Mutating a nanobody against an Exiguobacterium TnpB protein

The target was an RNA-guided endonuclease of the TnpB family from an unclassified Exiguobacterium.

Target sequence: MLKGYKYRLHPTAAQAEFLVRTIGCARFVYNKLLEDRIKIREEAKAGTGPKRKLPTPASYKPLFPFLAEADSLALANAKLHLDAAFAKFFAGTAGFPVFKSRRKARASYTTNNQHGTIRIEGDRVRLPKVGFIRFTQHRIFDGEIRSATVSMTKTGKFFVSLLVEQPDE

Starting nanobody, numbered sequentially like the target: QVQLQESGGGLVQPGGSLRLSCAASGSTVSDSDVGWYRQAPGKQREPVAISLDNGAEFYAEPVKGRFTISRDNAQNKVYLQMNSLKPEDTAVYYCWLWSGIGASSSWGQGTQVTVSS

All structures and binding outcomes described here were predicted by computer, and none was measured.

The first mutant changed the nanobody's Asn54 to Ile, replacing a CDR2 residue that hydrogen-bonded to the backbone of target Val20. This mutation was expected to reduce affinity sharply. Isoleucine lay against target Ile23, Ala107 and Met152, but its side chain cannot form a hydrogen bond, and the new packing apparently did not make up for the loss.

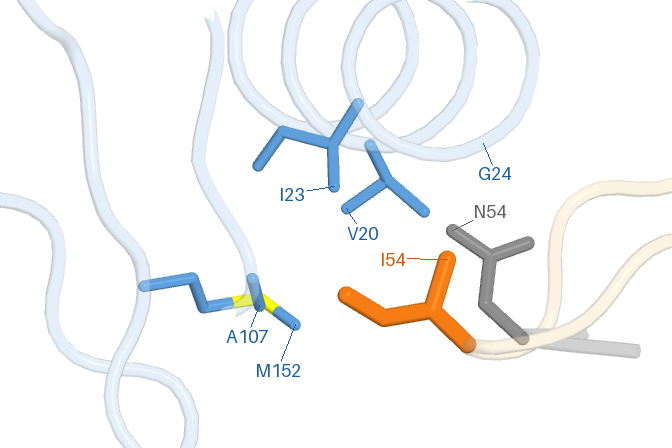
Asn54 to Ile near target Val20, Ile23, Ala107 and Met152, with the old side chain in gray, the new one in orange and target residues in blue. Only one of the repeated predictions is pictured each time, with dashes for its possible hydrogen bonds; only those that persist from model to model count as bonds in the text.

Mutating Asn54 to Leu tested another nonpolar replacement for the bond to Val20. The complex was predicted to be greatly destabilized. Leucine met the same target residues as isoleucine, and the binder's Arg71 came close to the like charge of target Arg102. The shared result suggested that the polar amide mattered, and Asn54 was retained.

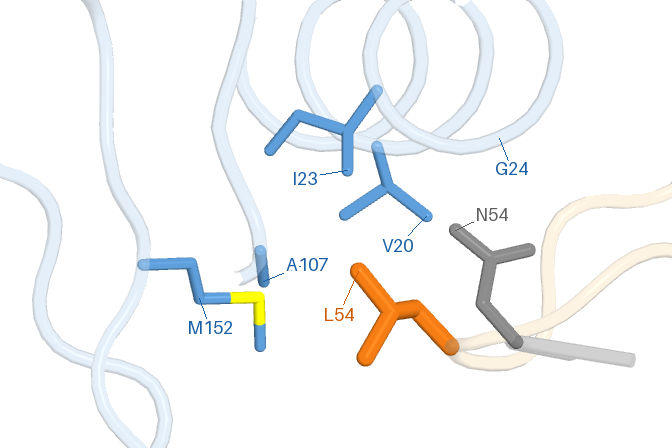
Asn54 to Leu, with target Val20, Ile23, Ala107 and Met152.

In CDR1, Ser30 to Asp altered a residue that had no consistent contact with the target. Predicted affinity was essentially unchanged. Aspartate formed salt bridges with target Arg102 and Arg103 and a backbone hydrogen bond to Arg102, while the binder's Asp53 exchanged its packing on Arg102 for a backbone bond. Charge pairs on an exposed loop may barely repay the cost of displacing water. The mutation was not kept.

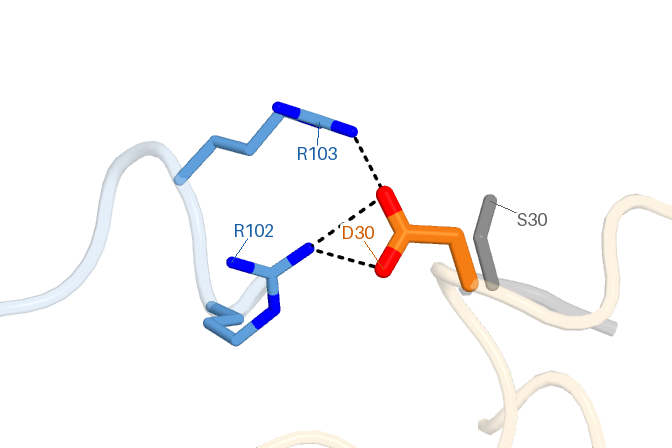
Ser30 to Asp beside target Arg102 and Arg103.

Leu52 to Thr shortened a CDR2 side chain that rested on Gly24, Cys25 and Phe66 in the target's helices. It was predicted to destabilize the complex and was discarded. Threonine touched only Phe66, and the binder's Asn54 and Ala56 lost their contacts with the Val20 region, although other residues gained packing around target Leu63 and Pro65. Leucine's reach probably helped to seat the whole loop.

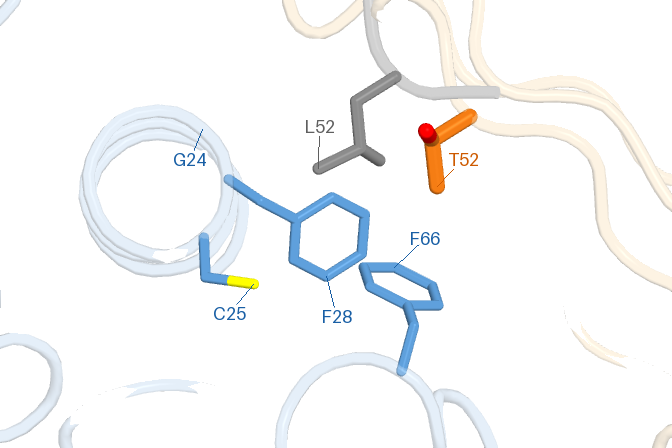
Leu52 to Thr, with target Gly24, Cys25, Phe28 and Phe66.

The next mutant changed Trp98 to Arg in CDR3. The tryptophan had packed against target Phe28, Asn31, Lys32 and Glu35 and hydrogen-bonded to Glu35. Little change in affinity was expected. Arginine kept the packing on Phe28 and Lys32 and formed a salt bridge with Glu35, and the binder's Ala103 reached target Phe99. The charge pair may have just offset the lost ring, and the parent sequence stayed as it was.

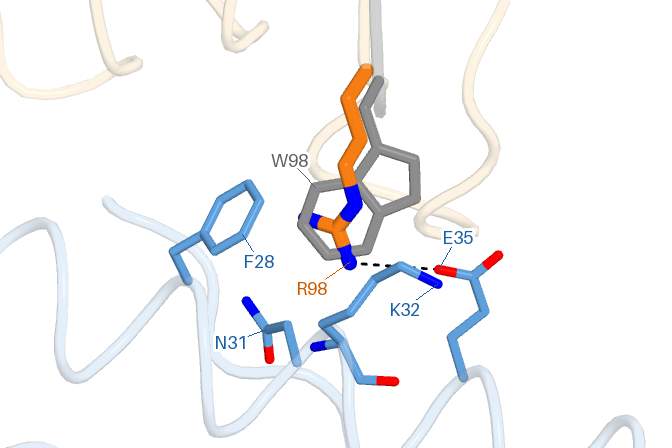
Trp98 to Arg among target Phe28, Asn31, Lys32 and Glu35.

Trp98 to Tyr placed a smaller aromatic ring against the same stretch of helix. This mutation was expected to enhance affinity, and the mutant became the parent sequence. Tyrosine packed on Phe28, Asn31 and Lys32, preserved the hydrogen bond to Glu35 and added bonds to the backbone of Asn31 and Lys32. The binder's Ala103 again met Phe99. A ring tipped with a hydroxyl seemed well suited to this partly nonpolar, partly polar surface.

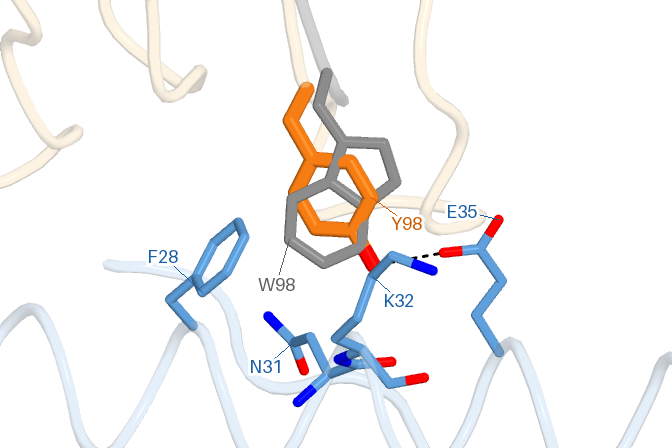
Trp98 to Tyr among target Phe28, Asn31, Lys32 and Glu35.

Back in CDR2, Phe58 to Ile removed a ring that lay against target Arg21, Cys25, Phe66 and Glu69. The predicted stability of the complex stayed about the same. Isoleucine retained all but Cys25, while the binder's Leu52 lost Phe66 and its Glu57 lost a backbone bond to Arg21. An aromatic ring was apparently not essential, but with no gain the mutation was set aside.

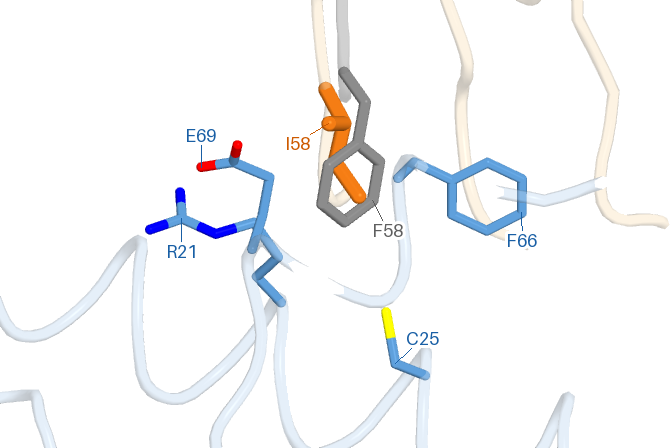
Phe58 to Ile, with target Arg21, Cys25, Phe66 and Glu69.

Phe58 to Thr put a small polar residue among those same target side chains. A large reduction in affinity was predicted. Threonine touched Arg21, Phe66 and Glu69, just as isoleucine had, so the identity of its partners did not explain the difference. It probably buried less nonpolar surface and left its hydroxyl poorly satisfied.

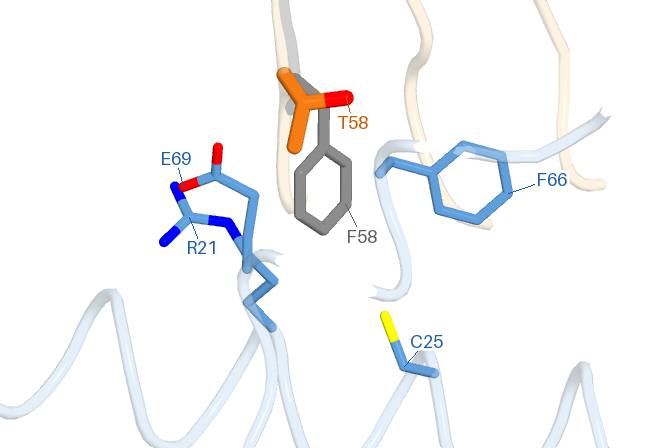
Phe58 to Thr, with target Arg21, Cys25, Phe66 and Glu69.

Phe58 to Leu exchanged the ring between target Cys25 and Phe66 for an isomer of isoleucine. The mutation was predicted to destabilize the complex. Leucine kept and lost the same contacts as isoleucine, including those of binder residues Leu52 and Glu57. Its poorer result may reflect a subtle difference in shape that the contacts did not reveal.

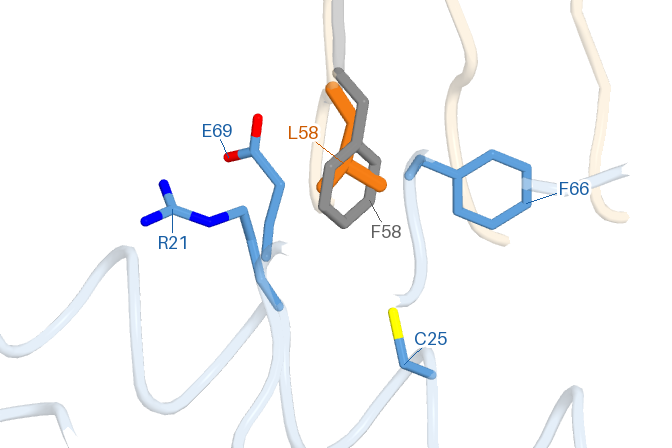
Phe58 to Leu, with target Arg21, Cys25, Phe66 and Glu69.

Phe58 to Tyr added only a hydroxyl to the ring that touched Arg21 and Cys25. Affinity was expected to fall steeply. Tyrosine lost both of these target residues and lay instead on Pro65, Phe66 and Glu69. The site probably had no room or partner for the hydroxyl, displacing the ring. Phe58 remained in the parent sequence.

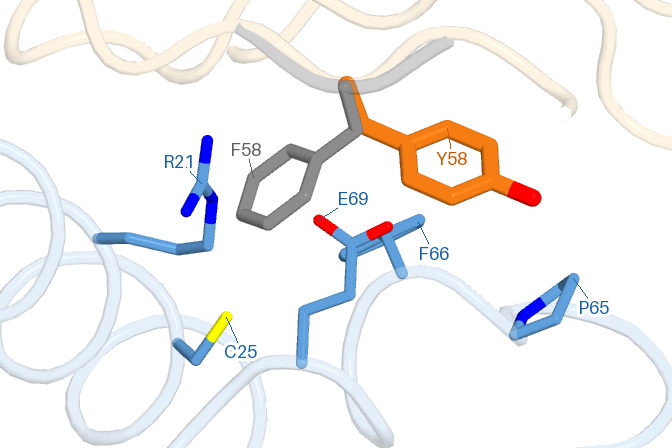
Phe58 to Tyr, with target Arg21, Cys25, Pro65, Phe66 and Glu69.

In CDR3, Ala103 to Gly removed a methyl group from a residue that packed on target Glu35 and Phe99. This was predicted to stabilize the complex, and it joined Tyr98 in the parent sequence. Glycine only grazed those residues, and Tyr98 gave up its bond to the Lys32 backbone, so the contacts did not account for the gain. Glycine may have relieved crowding or allowed a more favorable loop conformation.

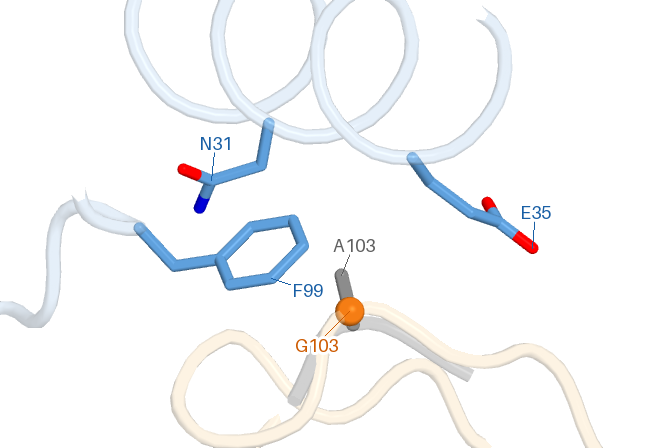
Ala103 to Gly near target Asn31, Glu35 and Phe99.

Leu52 to Ile moved the branch point of the side chain that covered target Gly24, Cys25 and Phe66. The mutant was expected to have much lower affinity and was rejected. Its position on the target could not be modelled reliably, leaving no contacts to interpret. Isoleucine and threonine both branch next to the backbone, a shape this position may accommodate poorly.

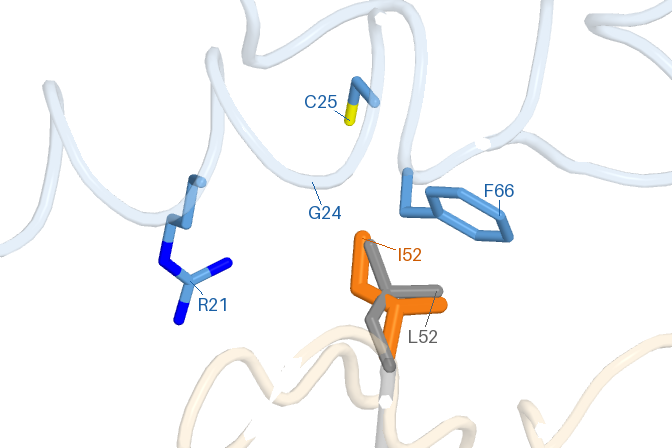
Leu52 to Ile, with target Arg21, Gly24, Cys25 and Phe66.

Ala56 to Ile enlarged a CDR2 residue that sat against target Val20 and Arg21. Marked destabilization of the complex was predicted. Isoleucine kept both contacts, but the binder's Leu52 lost Gly24 and Cys25, and Glu57 lost its bond to Arg21. The extra bulk probably pushed the loop off the helix, outweighing contacts gained between Phe58 and target Pro65 and between Tyr98 and target Lys32.

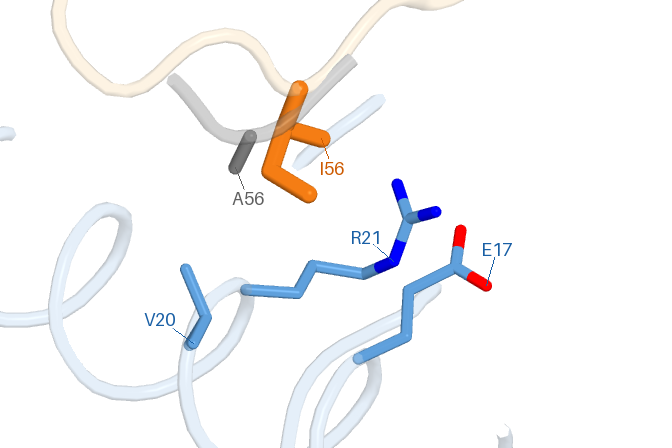
Ala56 to Ile beside target Glu17, Val20 and Arg21.

Ala56 to Phe replaced the methyl group facing Val20 and Arg21 with a flat ring. It was expected to reduce affinity greatly. The ring lay on target Arg21 and Phe66, the binder's Phe58 shifted from Arg21 and Cys25 toward Pro65, and the Glu57 bond again disappeared. Both larger residues thus seemed to dislodge their neighbors, and Ala56 was retained.

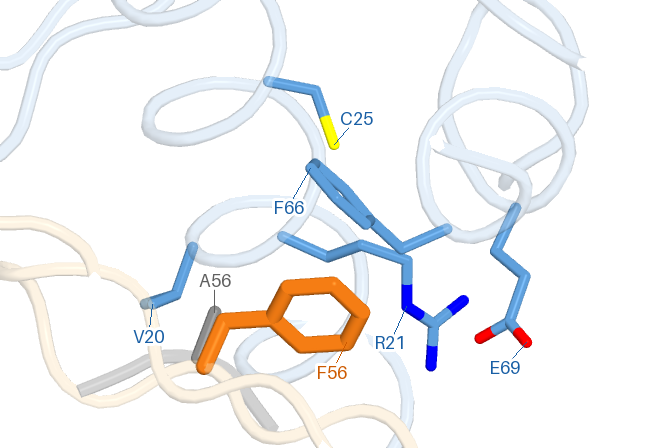
Ala56 to Phe, with target Val20, Arg21, Cys25, Phe66 and Glu69.

Phe58 to Leu was then tested in the parent sequence containing Gly103, where the ring still touched target Arg21, Cys25, Phe66 and Glu69. Once more, the mutation was predicted to reduce affinity. Leucine missed Cys25, and the neighboring Leu52 and Glu57 lost the same contacts as before. The change in CDR3 apparently had not altered the preference at this site, and Phe58 stayed.

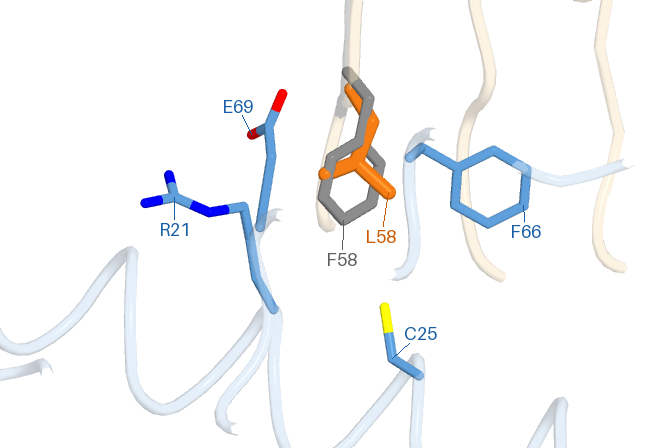
Phe58 to Leu in the Gly103 background, with target Arg21, Cys25, Phe66 and Glu69.

Gly100 to Asn added a side chain to a CDR3 residue that had only brushed target Asn31, Phe99 and Lys100. The complex was predicted to become more stable, and this mutant became the parent sequence. Asparagine hydrogen-bonded to target Asn31 and packed against Ser101. A short amide probably suited this gap because it could reach a polar partner without introducing a charge.

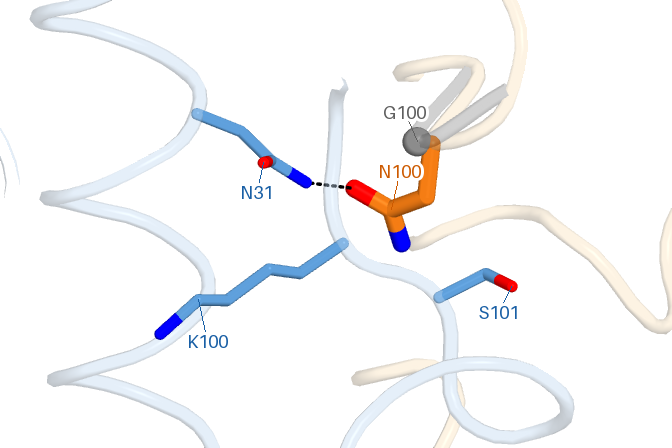
Gly100 to Asn near target Asn31, Lys100 and Ser101.

Glu57 to Gln neutralized a CDR2 residue whose backbone hydrogen-bonded to target Arg21. No appreciable effect on affinity was expected, and the mutation was not adopted. Glutamine made the same bond, suggesting that the side-chain charge contributed little.

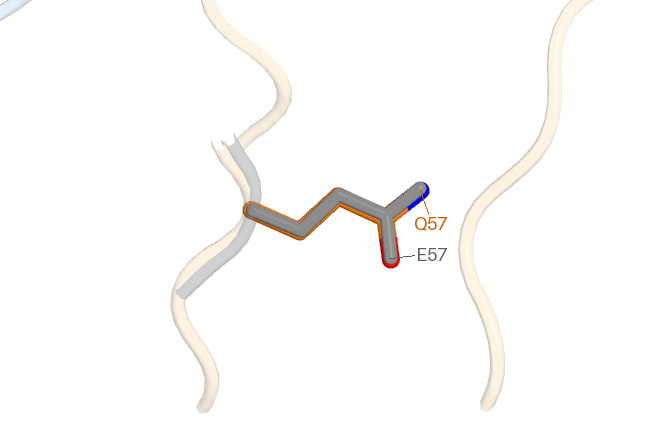
Glu57 to Gln, with no target residue near enough to be drawn.

Ser30 to Thr added a methyl group to a CDR1 residue that by now formed a backbone hydrogen bond to target Arg102. The mutation was predicted to be neutral, and serine was kept. Threonine preserved the bond, probably because a main-chain interaction depends little on such a small side-chain change.

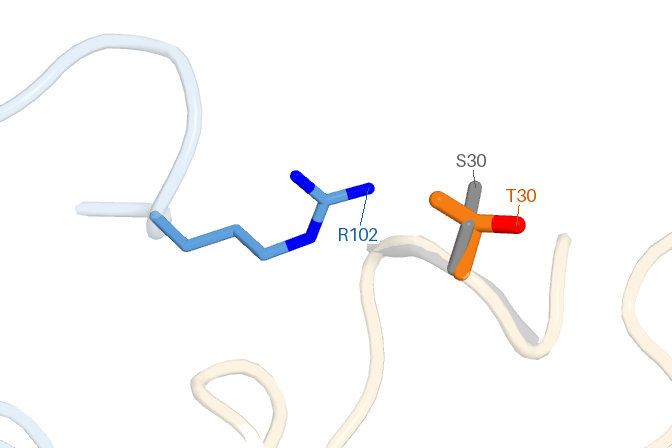
Ser30 to Thr beside target Arg102.

The best design combined Trp98 to Tyr, Ala103 to Gly and Gly100 to Asn, all in CDR3. Its interface was modelled with confidence, and it was expected to have much higher affinity than the starting nanobody.

Final sequence: QVQLQESGGGLVQPGGSLRLSCAASGSTVSDSDVGWYRQAPGKQREPVAISLDNGAEFYAEPVKGRFTISRDNAQNKVYLQMNSLKPEDTAVYYCWLYSNIGGSSSWGQGTQVTVSS

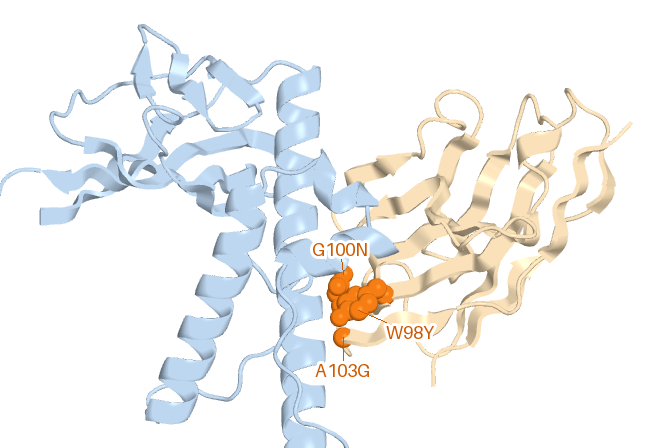
The whole final complex, with the target in pale blue, the nanobody in pale orange and the side chains that differ from the start as orange spheres.

Against this target, the predictions favor a closely fitted CDR2. It works best with leucine at position 52 over target Gly24, Cys25 and Phe66, asparagine at 54 bonding to the Val20 backbone, and a small alanine at 56. Position 58 needs a well-fitting nonpolar side chain, with phenylalanine matched only by isoleucine. The changes to avoid are threonine or isoleucine at 52, aliphatic replacements at 54, bulk at 56, and leucine or a hydroxyl-bearing residue at 58.

In CDR3, the predictions favor tyrosine at 98 against the helix from target Phe28 to Glu35, asparagine at 100 to pair with target Asn31, and glycine at 103. Untested binder residues complete the modelled interface: Tyr37, Pro47, Ile50 and Trp96 meet the target's Leu63 to Phe66 segment, while Asp31 and Asp53 pair with target Arg103 and Arg27, respectively. Positions 30 and 57 appear tolerant, and the extra salt bridges tried at 30 and 98 brought no predicted advantage.